# Shaping a minibinder against a Streptomyces serine/threonine protein kinase

The target is a serine/threonine protein kinase from Streptomyces.

Target sequence, possibly a single domain: MSDTATVAPGSDGGDVPEGYLGVWDARVDGAGTHRLTLTQGRVGDRVLTLVADGADHHCVYAASLARKPDAEGPLRLTATTVTSGAPLSSCAPGNPTTLALVPDGHLRQTGQPGTTAVTYSRSGSG

Starting binder sequence: QFNFSDEAIAALNRRYNELWQRLEREGPSKAIAVELRDLLEPVKDRPFYRSAYLYVEELIRELDQ

Backbone model:
Amino acid sequence: MSDTATVAPGSDGGDVPEGYLGVWDARVDGAGTHRLTLTQGRVGDRVLTLVADGADHHCVYAASLARKPDAEGPLRLTATTVTSGAPLSSCAPGNPTTLALVPDGHLRQTGQPGTTAVTYSRSGSG
Amino acid sequence: QFNFSDEAIAALNRRYNELWQRLEREGPSKAIAVELRDLLEPVKDRPFYRSAYLYVEELIRELDQ
């Protein structure tokens, strides 16, 4: 209890449904791997960290919760900021995206129309 | 292709994020969306910036009605 992070699902000062929290992994064709971490917070708080690793880049991004989600989502995230990048020129900040849990337990990230959705599996699942 | 230093990229990324923060606070604004498009124009064909540019172009079309 030292960090006040004892938030019950959707009802204890946080707006991120419990099923979303944790670490998620995906392979992204041509871009390498993404590791997406969701933490509890309210609208406006930084709740997403994304690490993108490829053969020639390492990028760390953050995003905030843009709207209060319904009890089961989806989550709407702000445009990302680049918190670190190597090389920085390979780490463009992204646009707003949406995260949704799908029935098989994966997390699906979508952007504006015409972009390919990215499907994440919970880290260590298997 | 232009020769972008790390400083130039960092400045571009900071301005990009500032403009998005203004959109979030003030709501949809064609003027801000046009600033985003103009900011991204020099990098629109770089692999990692192209999707951001396309997103902003679509936003402008939507705001034009």
């Amino acid at each position: 209890m030292s960090d006040t992070a004892t938030v019950a699902p959707g009802s204890d000062g946080g707006d991120v449904p419990e099923g979303y929290l944790g670490v998620w992994d995906a392979r992204v064709d041509g871009a390498g791997t993404h590791r997406l971490t969701l933490t509890q917070g309210r609208v406006g708080d930084r709740v997403l960290t994304l690490v993108a690793d490829g053969a020639d880049h390492h990028c760390v991004y953050a995003a905030s919760l843009a709207r209060k989600p319904d009890a089961e989502g989806p989550l709407r995230l702000t445009a990302t900021t680049v918190t670190s990048g190597a090389p920085l020129s390979s780490c463009a900040p992204g646009n707003p995206t949406t995260l949704a849990l799908v029935p098989d337990g994966h997390l699906r990230q979508t952007g504006q129309p015409g972009t390919t959705a990215v499907t994440y599996s919970r880290s260590g699942s298997g | 292709q232009f020769n972008f230093s790390d400083e130039a990229i960092a400045a571009l990324n900071r301005r990009y994020n500032e403009l998005w923060q203004r959109l979030e606070r003030e709501g949809p604004s064609k003027a801000i969306a046009v600033e985003l498009r103009d900011l991204l124009e020099p990098v629109k064909d770089r692999p990692f910036y192209r999707s951001a540019y396309l997103y902003v172009e679509e936003l402008i079309r939507e705001l034009d009605q």

All structures and outcomes described here are computed predictions rather than laboratory measurements.

## Helix 3 and the loop before it

The first mutant changes tyrosine 55 to histidine in helix 3 of the binder, and predicted affinity falls. Tyr55 rests against the target's loop residues Asn95 and Pro96, whereas the histidine mutant cannot be placed on the target with confidence. The smaller, more polar ring may cover this surface less well.

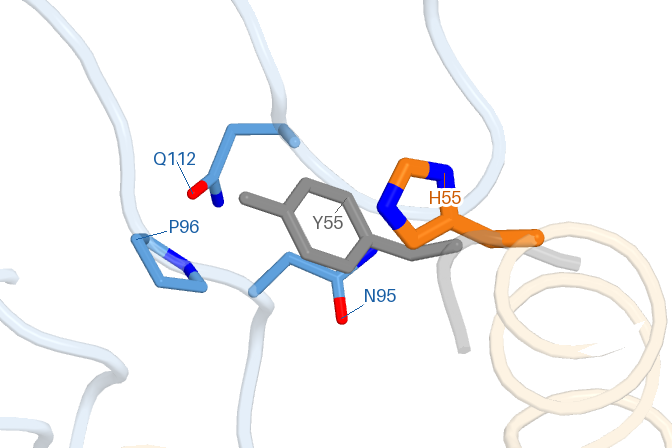
Tyrosine 55 to histidine, with the old side chain in gray, the new one in orange, and target residues Asn95, Pro96 and Gln112 in blue. In every panel, a dashed line is a polar contact in that particular model; the text follows the consensus of the predictions, so the two can differ.

Changing phenylalanine 48 to glycine, in the binder loop just before helix 3, has a strongly positive predicted effect. Phe48 lies against the target's His57 and Ser90, while Gly48 only grazes target Ala92. Next door, binder Tyr49 gains contact with target Pro93. Removing the ring, or adding glycine's backbone freedom, may let helix 3 settle more favorably, so a side chain that makes contacts is not necessarily helping. This mutant becomes the current lead, and Gly48 is carried forward.

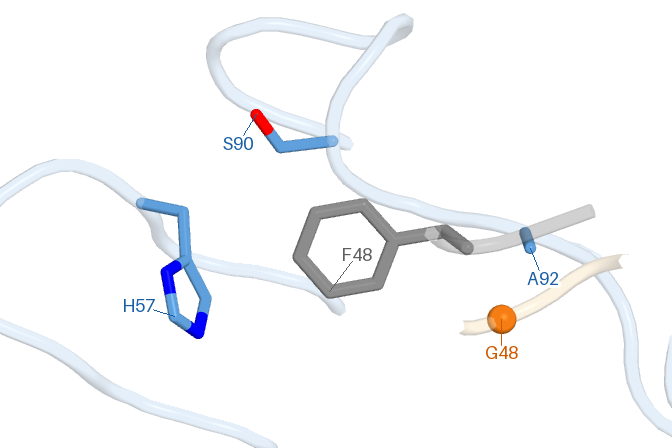
Phenylalanine 48 to glycine, with target residues His57, Ser90 and Ala92.

With tyrosine 55 changed to glutamine, the design is expected to be a much weaker binder than the current lead. In that lead, binder Tyr55 touches the target's Gln112 as well as Asn95 and Pro96. The mutant has no reliable docked arrangement, perhaps because a flexible amide is a poor substitute for a broad, rigid ring.

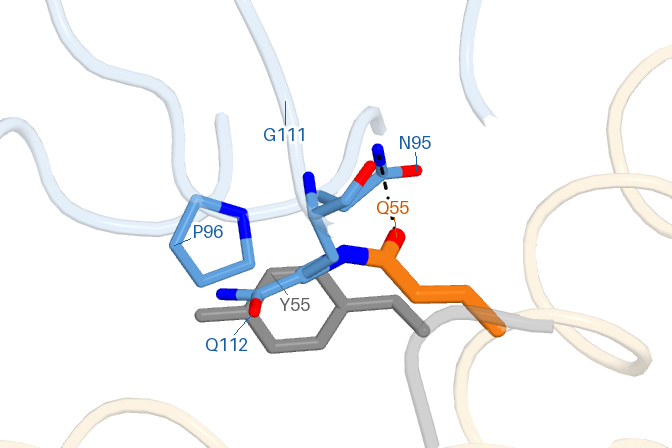
Tyrosine 55 to glutamine, with target residues Asn95, Pro96, Gly111 and Gln112.

## Across helices 1 and 3

In binder helix 1, mutating asparagine 17 to tyrosine lowers predicted affinity. Asn17 hydrogen-bonds to the backbone of target Thr80 and sits against Thr81. Tyrosine spreads over the target's Ala79, Thr80 and Thr81 but gives up that bond, and binder Tyr55 loses touch with target Pro96. The wider local contact may come at the expense of fit elsewhere.

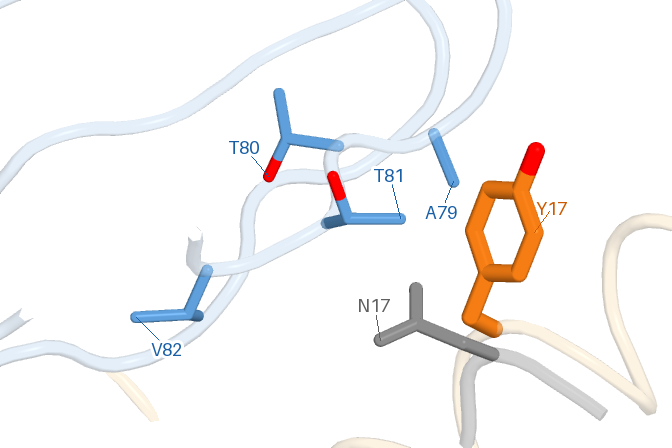
Asparagine 17 to tyrosine, with target residues Ala79, Thr80, Thr81 and Val82.

The next mutation is valine 56 to histidine in binder helix 3, and its predicted effect is strongly negative. Val56 has no consistent contact with the target, and the mutant's placement is uncertain, so contacts do not explain the result. One possibility is that valine supports the binder's own fold, which a larger, polar ring disturbs.

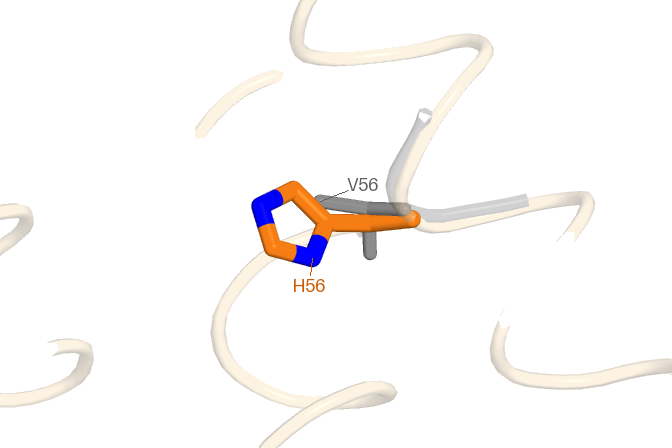
Valine 56 to histidine, overlaid on the earlier design's pose, with no target residue near enough to draw.

Predicted affinity falls sharply when asparagine 13, in binder helix 1, is changed to methionine. Asn13 lies against target Pro93, and no dependable complex emerges with Met13. Although a hydrophobic side chain might seem a natural partner for proline, methionine may be the wrong length or shape for this space.

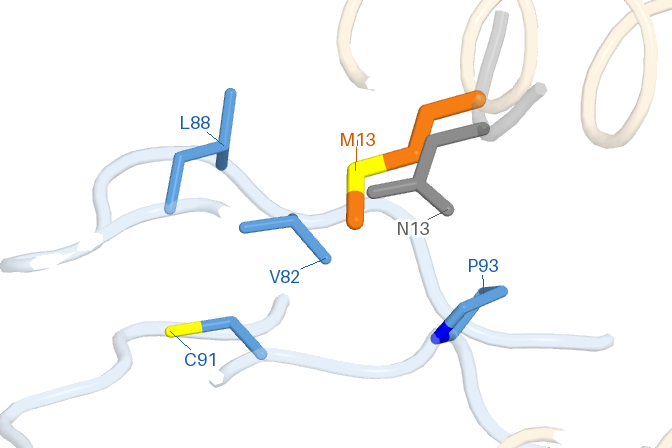
Asparagine 13 to methionine, with target residues Val82, Leu88, Cys91 and Pro93.

## The tyrosines of helix 3

Mutating tyrosine 55 to threonine gives what is expected to be a much weaker binder. Thr55 keeps contact with the target's Asn95 and Gln112, and both it and binder Tyr16 gain hydrogen bonds to Asn95. However, it no longer reaches target Pro96. New hydrogen bonds must compete with water, and these apparently do not repay the loss of a ring against proline.

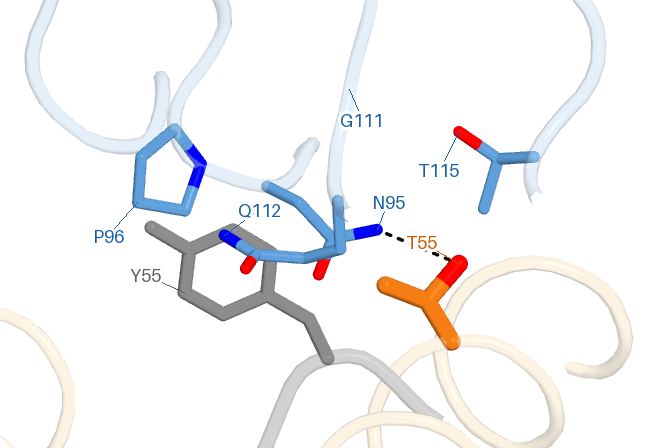
Tyrosine 55 to threonine, with target residues Asn95, Pro96, Gln112 and Thr115.

For tyrosine 55 to isoleucine, the predicted effect is strongly negative. Ile55 touches the target's Asn95, Gln112 and Thr115 but misses Pro96. Elsewhere, binder Asp6 meets target Leu88, while binder Glu24 parts from target Thr78. Hydrophobicity alone seems insufficient here, since a branched side chain lacks tyrosine's reach and flat face.

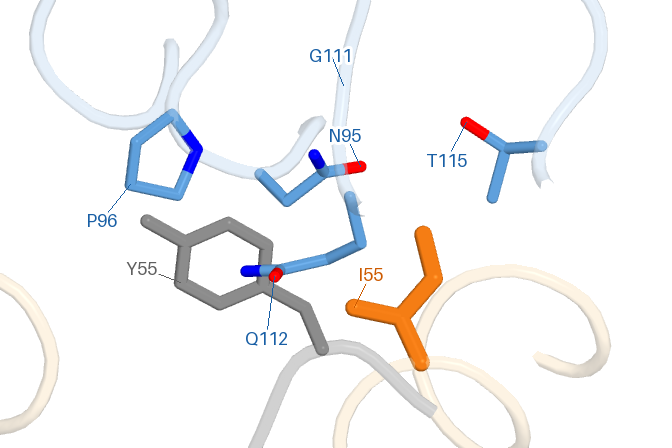
Tyrosine 55 to isoleucine, with target residues Asn95, Pro96, Gln112 and Thr115.

Changing tyrosine 55 to arginine makes predicted affinity fall steeply. Arg55 stays against the target's Asn95 and Gln112, and binder Tyr16 gains a hydrogen bond to Asn95, but position 55 again loses target Pro96. Length does not appear to replace an aromatic ring, whose face can interact favorably with proline's ring hydrogens.

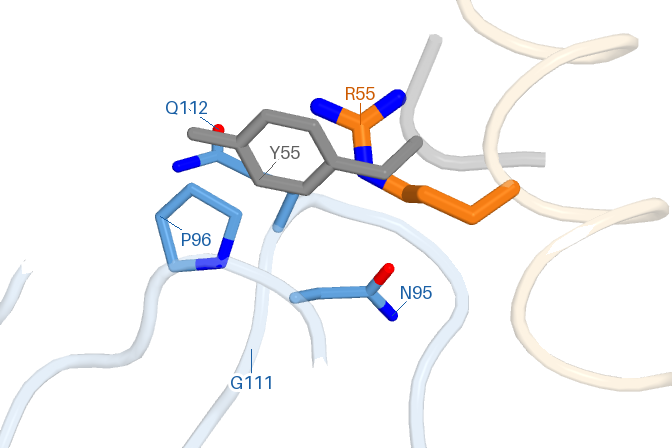
Tyrosine 55 to arginine, with target residues Asn95, Pro96, Gly111 and Gln112.

At the start of binder helix 3, the mutation of tyrosine 49 to phenylalanine has a negative predicted effect. Both rings rest on the target's Ala92 and Pro93. In the mutant, binder Asp6 even gains contact with target Leu88 and hydrogen bonds to the backbones of Leu88 and Ser89. The result suggests that tyrosine's hydroxyl is useful, although the contacts do not show why.

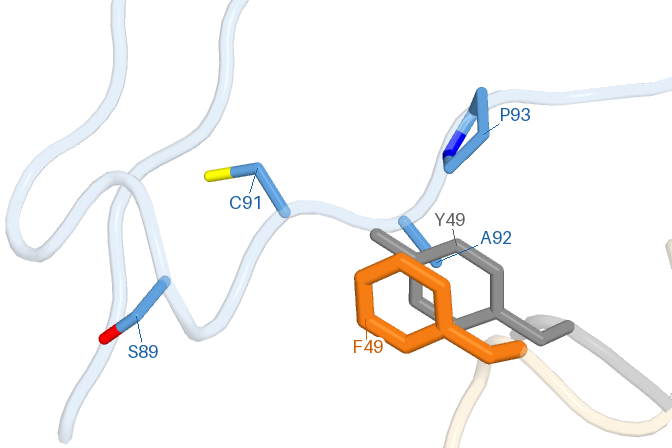
Tyrosine 49 to phenylalanine, with target residues Ser89, Cys91, Ala92 and Pro93.

## The binding face of helix 1

The mutant that changes asparagine 13 to glycine is expected to be a far weaker binder. Without a side chain, this position loses target Pro93 and finds no other lasting partner. Glycine can also destabilize a helix. Together with the methionine result, this suggests that the site suits a compact side chain that still reaches the proline.

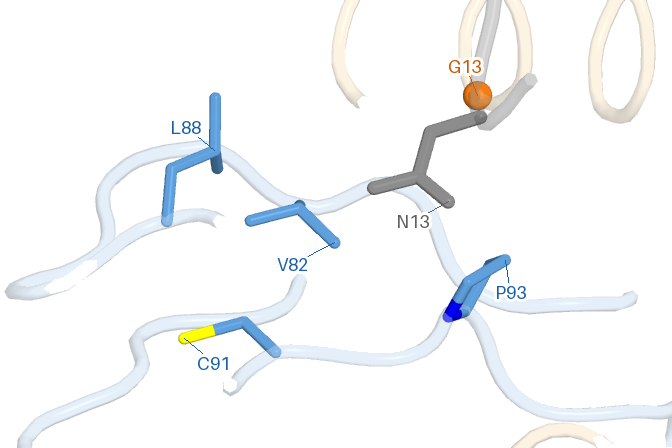
Asparagine 13 to glycine, with target residues Val82, Leu88, Cys91 and Pro93.

Two turns along the helix, changing tryptophan 20 to asparagine brings a large fall in predicted affinity. Binder Trp20 spans the target's Ala79 and Pro96, and without it the model cannot settle on a binding arrangement. A small polar amide probably cannot bridge these nonpolar residues as the broad indole ring does.

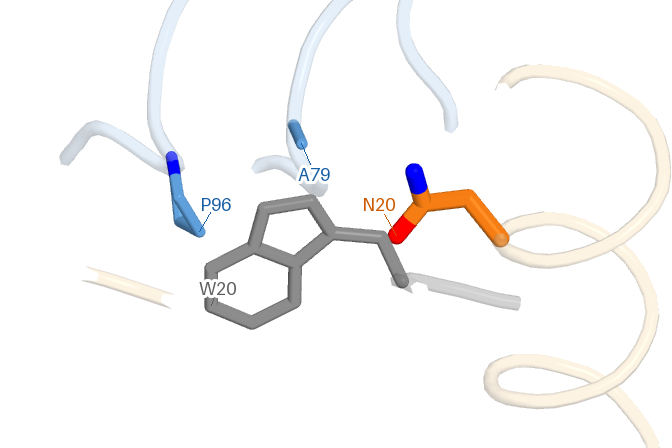
Tryptophan 20 to asparagine, with target residues Ala79 and Pro96.

Mutating glutamate 24 to glutamine leaves predicted affinity essentially unchanged. Binder Glu24 leans on target Thr78, whereas Gln24 contacts target Ala66 and hydrogen-bonds to its backbone. The exchange appears roughly even, implying that the negative charge is not essential. The current lead keeps Glu24.

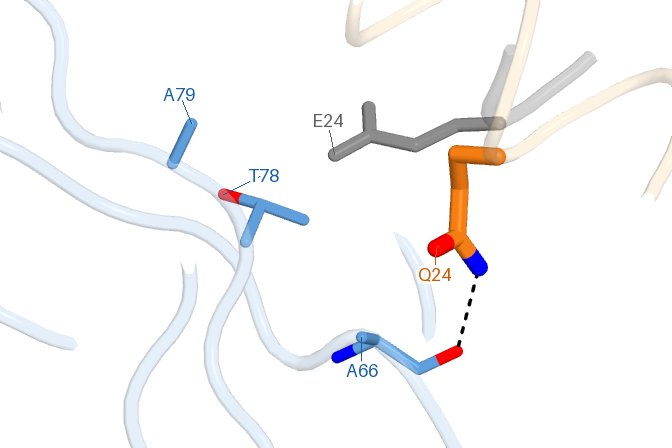
Glutamate 24 to glutamine, with target residues Ala66, Thr78 and Ala79.

When asparagine 17 is changed to arginine, predicted affinity rises sharply. Binder Arg17 keeps contact with target Thr81, but it loses the backbone hydrogen bond to Thr80 and sits near target Arg46, another positive charge. These local changes do not explain the gain.

The benefit may instead lie in helix 3. Binder Ser51 and Leu54 now meet target Pro113, with Ser51 hydrogen-bonding to its backbone, although binder Tyr55 leaves target Gln112. As with tyrosine at position 17, the mutation seems to affect how the other helix sits. This mutant becomes the current lead, carrying both Arg17 and Gly48 forward.

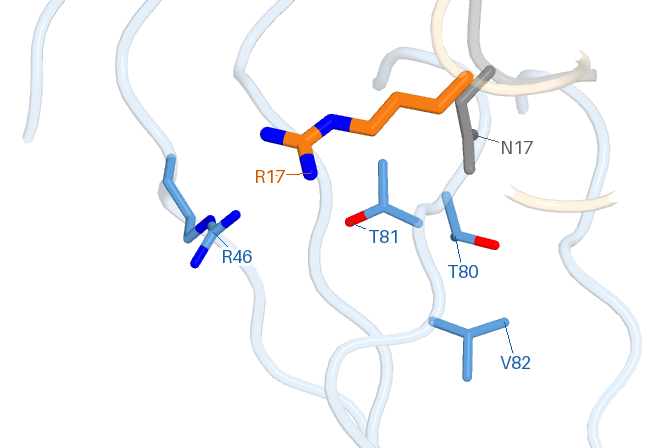
Asparagine 17 to arginine, with target residues Arg46, Thr80, Thr81 and Val82.

## Helix 3 and the target loop around Pro113

The predicted effect of changing leucine 54 to tryptophan is strongly negative. Binder Leu54 sits against target Pro113, whereas Trp54 only brushes target Gln112. Binder Ser51 loses both its contact and its hydrogen bond with Pro113, and binder Tyr55 trades Pro113 for Gln112. The bulky indole probably keeps this stretch of helix from fitting against the target loop.

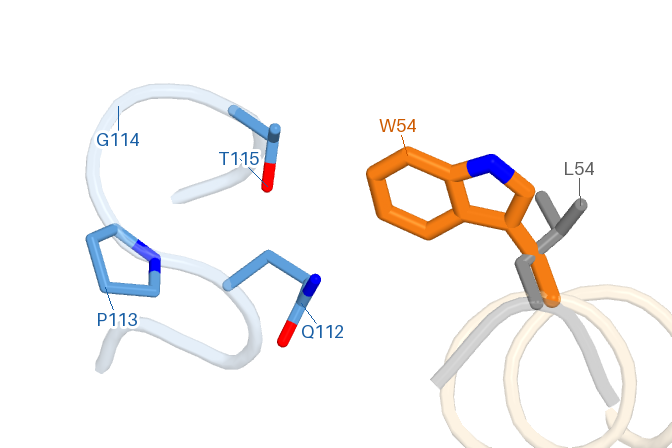
Leucine 54 to tryptophan, with target residues Gln112, Pro113, Gly114 and Thr115.

With tyrosine 55 changed to asparagine, the design is expected to be a much weaker binder. In the current lead, Tyr55 touches the target's Asn95, Pro96 and Pro113, while the mutant yields no trustworthy placement. A short amide is unlikely to reach both prolines, which fits the predicted preference for tyrosine over every replacement tried here.

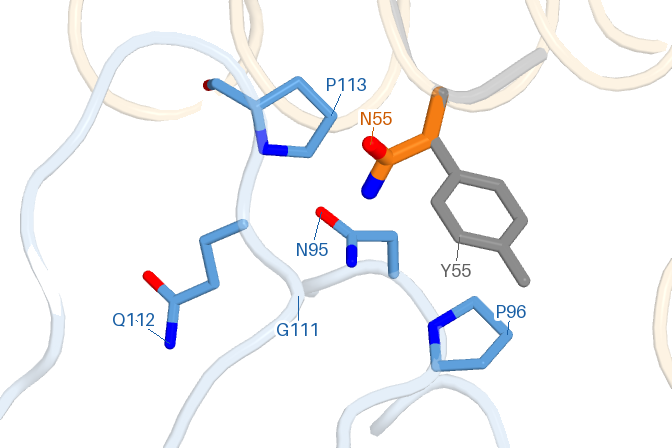
Tyrosine 55 to asparagine, overlaid on the earlier design's pose, with target residues Asn95, Pro96, Gln112 and Pro113.

## The interface as a whole

The best design combines phenylalanine 48 to glycine with asparagine 17 to arginine. It is expected to be a much stronger binder than the starting design, and its interface is modelled with confidence.

Final binder sequence: QFNFSDEAIAALNRRYRELWQRLEREGPSKAIAVELRDLLEPVKDRPGYRSAYLYVEELIRELDQ

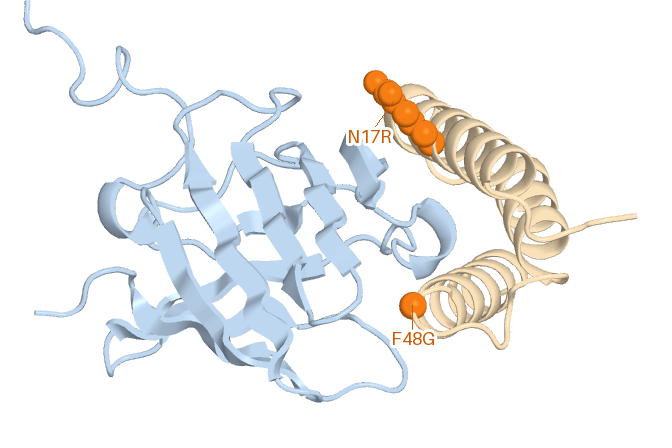
The final complex, with the target in pale blue, the binder in pale orange, and side chains that differ from the start as orange spheres.

The predictions favor a binder that fits two helices against the target's loop prolines. On helix 1, they favor compact Asn13 against target Pro93, a broad Trp20 across target Ala79 and Pro96, and arginine over asparagine or tyrosine at position 17. Position 24 accepts glutamate or glutamine. Binder Ile9 rests on target Leu88 and Ser89, and binder Tyr16 touches target Pro93 and hydrogen-bonds to the Gly94 backbone, though no mutant tests either position.

In the binder loop, glycine is favored over phenylalanine at position 48, while the binder's own Arg46, also untested, hydrogen-bonds to the backbone of target Ser89. On helix 3, the predictions favor Tyr49, hydroxyl included, on target Ala92 and Pro93. They also favor small, polar Ser51 and medium-sized, nonpolar Leu54 seated on target Pro113, with Tyr55 spanning target Asn95, Pro96 and Pro113.

The predictions argue against replacing the binder's rings at positions 20 and 55, and against methionine or glycine at 13, tryptophan at 54 and histidine at 56. Above all, they favor keeping close contact with the target's Pro93, Pro96 and Pro113 over trading it for extra contacts elsewhere.